Researcher: The site on this DUF4252 domain-containing protein from a Saprospiraceae bacterium is a broad hydrophobic surface of strands and helices, edged with acidic side chains. How can a 64-residue helical minibinder suit both kinds of chemistry?

The target is MKTLILILSIFLPSFIYSQTDAIDDFYDSHRFGEDNIKIKLGNSLLTIGSWFIEEPATRALVRKSNRARILISDEKPVSRREINYLINDIKRDGYESLALVRDGLDKVEVYMREDRKYIRNLLVIVEADESFVLASLDCRLTLDDIEAALDEEL

The starting binder is SIIKKLKKKVKKKNEEEQKKFMKTVKEQIKPLVEAAKKNDNPSSFVAAILFIVYIILAAAAIAQ

Predicted structure:
């Protein structure tokens, strides 16, 4: 009887913790005040935007995306500690590092999450010229979708 | 796995290709920041979509 209560107590916190989107937490709770630039594009705006893309595979890539979130901090740097905290949180959610590119003080990091043969999330973190940019995309893309759009644009 | 295939392509990056990627990213950030500072919602919307497209494609292009 005491053992059952102890086991149940261990599992309850796990269910609560799994409901939080780390990118939303970072996006909404940022420490730099309300002067930072925040852009959110939902399914409707992404669909409308796709109508202005002439390249069929690139348009299809945007149509297969349902949410984009962009945070820009142009005047105040985001600390590496805050960035690392976000990275650790998303890695627990199944994001994997795709690329890290550095040129002097500039840095670009790309993370993706794959689920059931689809890329479901993309996160890009840019530190350049004392600016910070975070871009997040929720989507449902296959490798073929990505490669077809790449062939159109390059 | 999709990520595994993309990672194999990224591993072949040289210094020149990394600088080209960084230049592309910087070029896309400028119009995004400028449109957002103008508080011009249509321009910010277009710039954000173009930024997302270019970053996805540039990351995949680096994987080649």

Modeller: Every effect I describe is computed from predicted structures, and none has experimental confirmation. Each mutant is compared with the working design, the best binder so far.

Researcher: Binder I62, in helix 3, grazes target V101. How does I62L affect the predicted favourability of binding?

Modeller: It is essentially unaffected, so I62 stays. Leucine only brushes target A99 and V101, and shape probably matters little in so loose a contact.

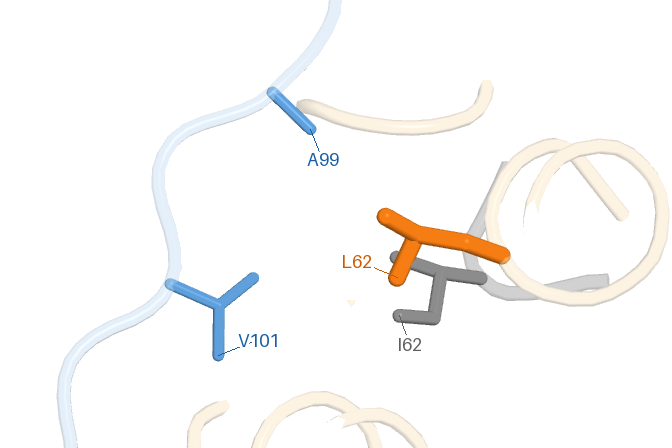
I62L beside target A99 and V101, with the old side chain gray, the new one orange and target residues blue. These views use one predicted model apiece and draw its polar contacts as dashes; a bond that most other predictions lack is treated as absent in the text.

Researcher: Binder K7 forms a salt bridge with target E96, and K26, in helix 2, with target D106 and D129. Is the K7R, K26L mutant predicted to bind less well?

Modeller: Yes, less well, and both lysines stay. Arginine keeps its bridge, but leucine cannot pair with the aspartates, which makes K26L the likelier cause.

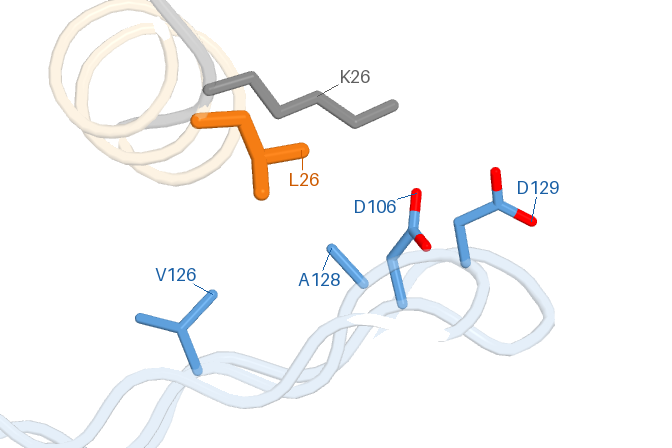
K26L with target D106, V126, A128 and D129.

Researcher: Binder A60, in helix 3, rests on target L150. Does A60I retain, exceed or fall short of the working design's predicted binding?

Modeller: It exceeds it and is carried forward. Isoleucine reaches target L98 as well as L150, probably filling hydrophobic space that alanine leaves between a strand and a helix.

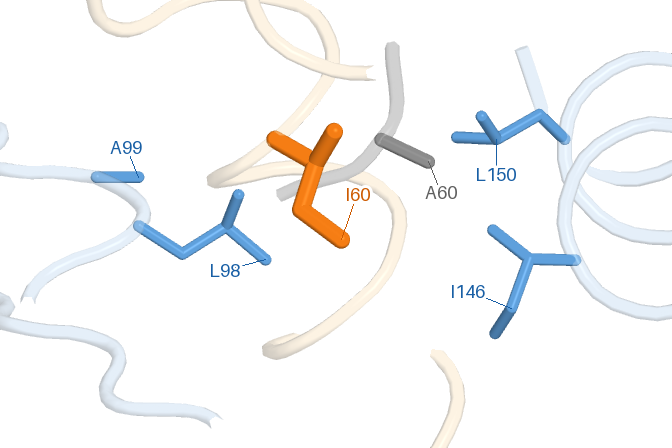
A60I among target L98, A99, I146 and L150.

Researcher: Binder M22, in helix 2, lies across target V101, D103 and D106 through V108, while V46, in helix 3, meets target F52. What do M22K and V46L do to modelled binding?

Modeller: It weakens, so neither is kept. Leucine adds target G49, but lysine holds only V101 and D103, and nearby binder residues lose contacts. Methionine's broad packing may matter more than a charge here, though the changes are not separated.

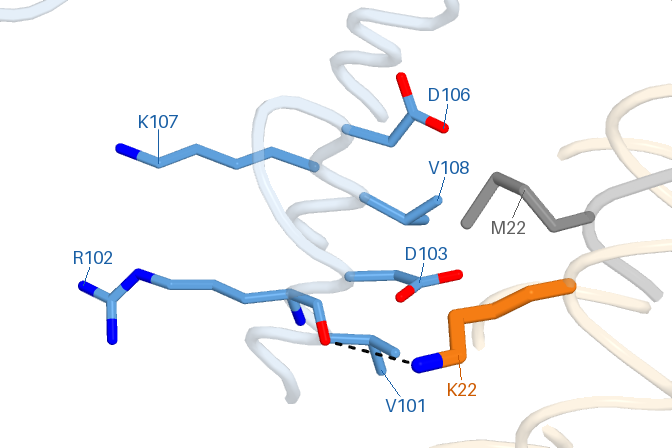
M22K with target V101 through D103 and D106 through V108.

Researcher: Binder F45, in helix 3, touches target L41, L45, I48 and G49, and A63, near the end of the chain, touches target A99 through V101. Is F45I with A63N expected to bind less well?

Modeller: No, about as well, and the working design stands. Isoleucine keeps only target L45 and asparagine only A99. The contacts don't explain why those losses cost so little.

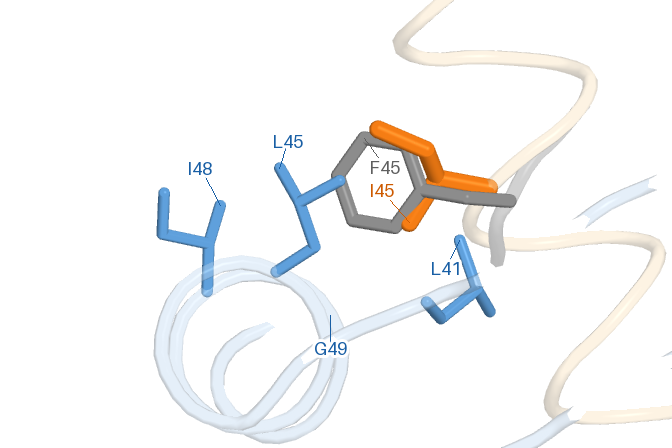
F45I with target L41, L45, I48 and G49.

Researcher: Binder I2, in helix 1, nestles against target M112, E114, K117 through I119, and L143, and V46 meets target F52. Does I2L with V46H match, exceed or fall short of the current prediction?

Modeller: It falls short and is set aside. Leucine loses target M112 and L143, and histidine finds no stable partner. Either loss of hydrophobic packing could be responsible.

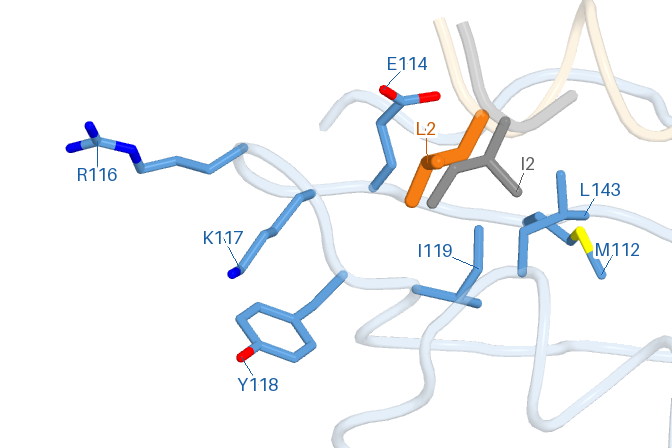
I2L with target M112, E114, K117, Y118, I119 and L143.

Researcher: Binder I52, in helix 3, sits on target I70 and A135. How does I52L affect computed binding?

Modeller: It hardly moves, so I52 stays. Leucine keeps target A135 and trades I70 for L137, apparently an even exchange of hydrophobic neighbours.

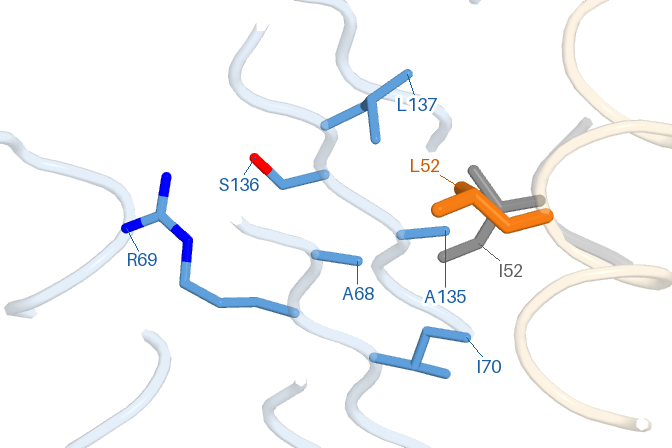
I52L with target I70, A135 and L137.

Researcher: Binder L32, in helix 2, contacts target I72, and L57, in helix 3, contacts target A149, L150 and E153. Is the L32F, L57K mutant predicted to bind less well?

Modeller: No, about equally, and it is not adopted. Phenylalanine adds target I70. Lysine lies along target L150 and L154 and hydrogen-bonds to T58 and the backbone of A149 and E152. Its long chain may preserve packing while its tip finds polar partners.

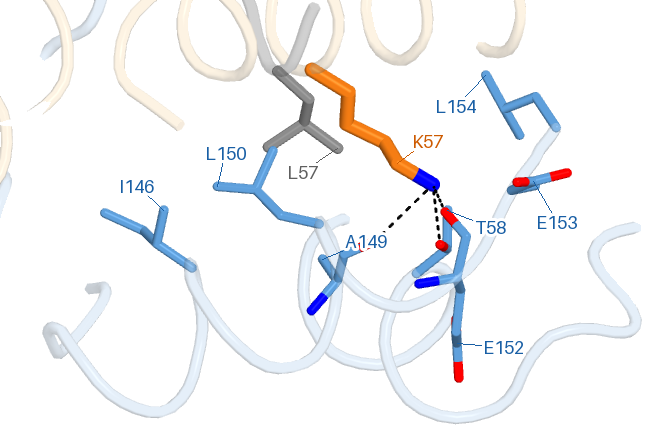
L57K with target T58, A149, L150 and E152 through L154.

Researcher: Binder S1 only skims target E114. Does S1K retain, exceed or fall short of the working design's modelled binding?

Modeller: It falls short, so serine stays. Lysine also just skims target E114, forming no salt bridge. Packing shifts both ways elsewhere, leaving no clear explanation.

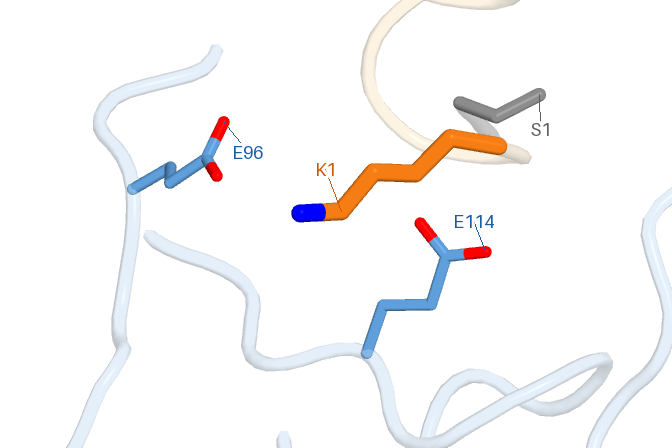
S1K near target E96 and E114.

Researcher: Binder V33, in helix 2, packs against target I37 and I72, and V46 against target F52. How do V33H and V46H affect predicted favourability?

Modeller: It goes down, and both valines stay. Binder H33 gains a hydrogen bond to target D74 but loses I72, while H46 again has no steady contact. Both mutants containing V46H fare worse, which casts suspicion on it without isolating it.

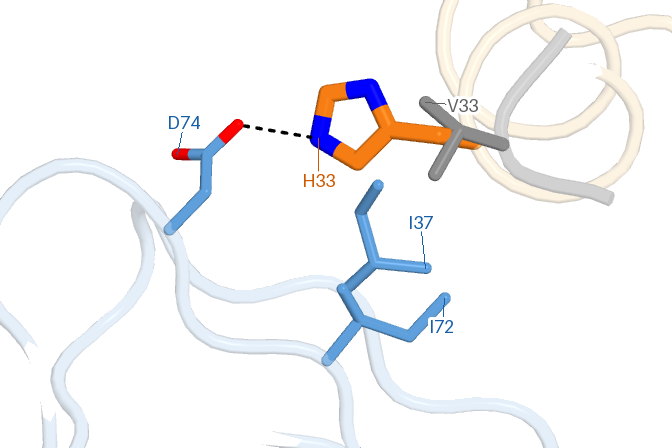
V33H with target I37, I72 and D74.

Researcher: Binder K5, in helix 1, touches target L143, and F21, in helix 2, covers target V101 and V108. Is K5D with F21Y expected to bind less well?

Modeller: Yes, and it is dropped. Aspartate still touches target L143, but tyrosine loses V108 and scarcely reaches V101. The hydroxyl may fit poorly there, or the added negative charge may be unwelcome near an acidic target.

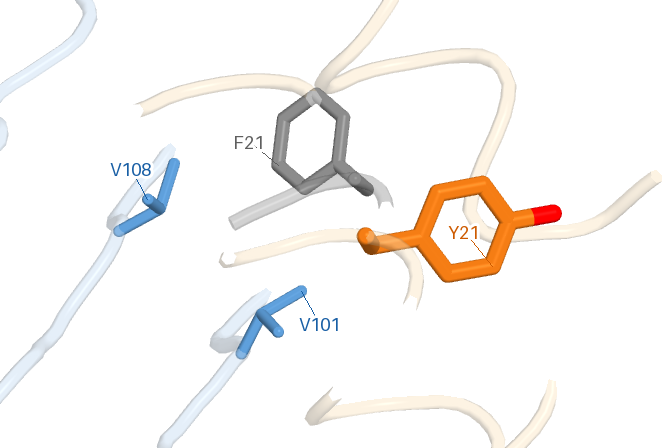
F21Y with target V101 and V108.

Researcher: Binder A61, in helix 3, barely reaches target L150, and A63 lies on target A99 through V101. Does A61L with A63H retain, exceed or fall short of the current predicted binding?

Modeller: It exceeds it and becomes the working design. Leucine packs against target L150, E153 and L154, while histidine keeps only A99. Fuller coverage of that target helix is a plausible reason, but neither change appears alone.

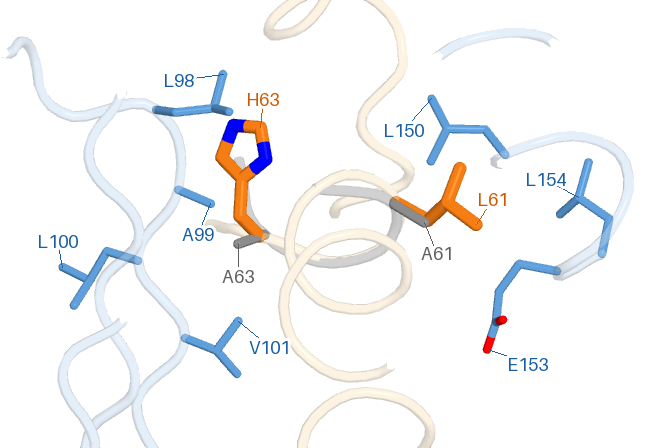
A61L and A63H with target L98 through V101, L150, E153 and L154.

Researcher: Binder F45 now contacts target L41 and L45, and H63 contacts target A99. What do F45L and H63Y do to computed binding?

Modeller: It drops sharply, so neither is kept. Yet leucine adds target G49, and tyrosine adds L98 and L100. The local contacts don't account for the drop, and touching more residues evidently guarantees nothing.

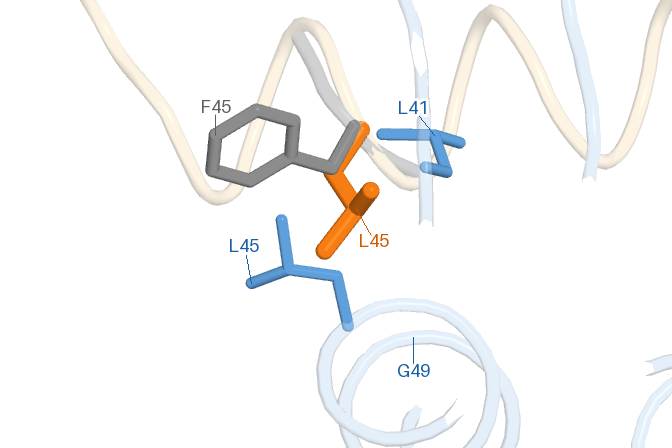
F45L with target L41, L45 and G49.

Researcher: In helix 3, binder A48 touches target I39, and A58 grazes target E153. Is the A48V, A58N mutant predicted to bind less well?

Modeller: No, it is predicted to bind better, and both changes carry forward. Valine packs against target L41 and I70, and asparagine hydrogen-bonds to E153. Binder Q64 also gains contacts with target V101 and R102. Each new side chain seems suited to its neighbours, though their shares are unknown.

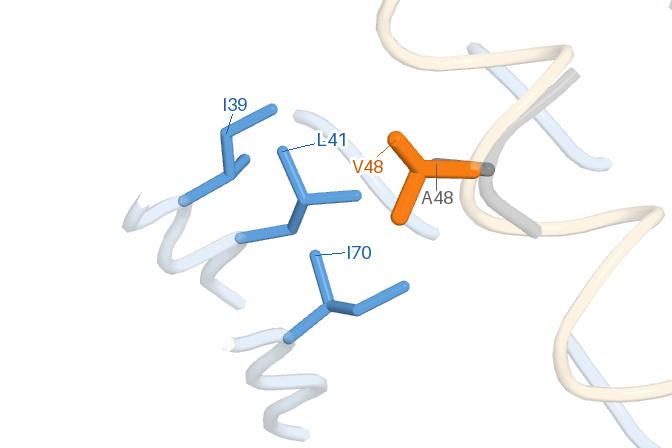
A48V with target I39, L41 and I70.

Researcher: Binder K26 bridges to target D106 and D129 and lies against A128. Does K26M retain, exceed or fall short of the working design's modelled binding?

Modeller: It falls far short, so lysine stays. Methionine packs against target D106, V126 and A128 but forms neither salt bridge. With this lone change echoing the mutant containing K26L, the positive charge is probably what matters.

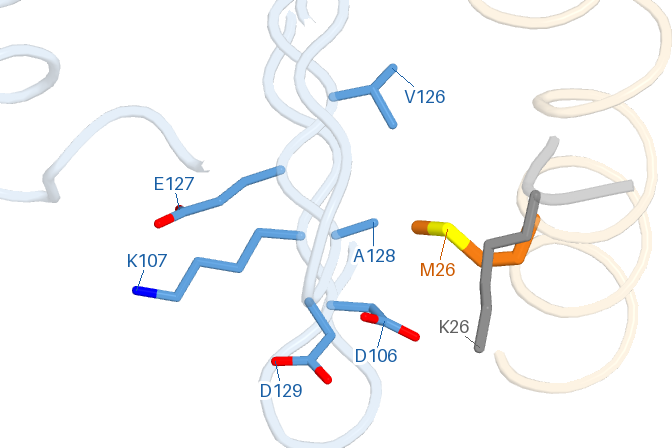
K26M with target D106, V126, A128 and D129.

Researcher: Binder I3, in helix 1, packs against target E96, L98 and M112 and makes a backbone hydrogen bond to E114. Binder K19, in helix 2, touches target D103. How do I3A and K19R affect predicted favourability?

Modeller: It is about the same, and neither is adopted. Alanine loses the packing but keeps the backbone bond, and arginine only brushes target D103. Those side-chain contacts may contribute little.

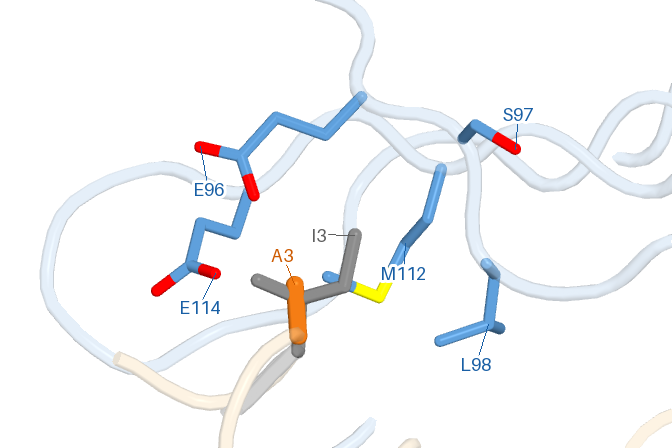
I3A with target E96, L98, M112 and E114.

Researcher: Which design is best overall?

Modeller: The one carrying A48V, A58N, A60I, A61L and A63H. It is predicted to bind far better than the start, with a confidently modelled interface.

Its sequence is SIIKKLKKKVKKKNEEEQKKFMKTVKEQIKPLVEAAKKNDNPSSFVAVILFIVYIILNAILIHQ

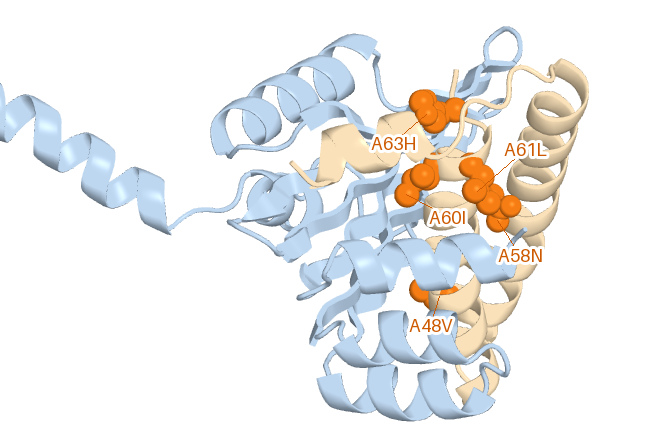
The final complex, with the target pale blue, the binder pale orange and side chains that differ from the start as orange spheres.

Researcher: What does this target want from a binder?

Modeller: The predictions favor larger aliphatic side chains where helix 3 leaves room. The clearest case is binder I60, between target L98 and L150. Binder V48 against target L41 and I70, L61 against target L150 and L154, and N58 hydrogen-bonding to target E153 have support only from paired changes.

They also favor a positive charge at binder position 26, facing target D106 and D129. Less certainly, they favor keeping the hydrophobic packing of binder I2, F21, M22, V33 and V46, while leucine serves as well as isoleucine at binder positions 52 and 62.

On the binder, they argue against a hydrophobic residue at 26, lysine at 1, F45L combined with H63Y, and probably histidine at 46. A charge appears to pay when it reaches its partners, and mutants that put polar groups on the strand-facing hydrophobic positions 21, 22 and 33 all fare worse.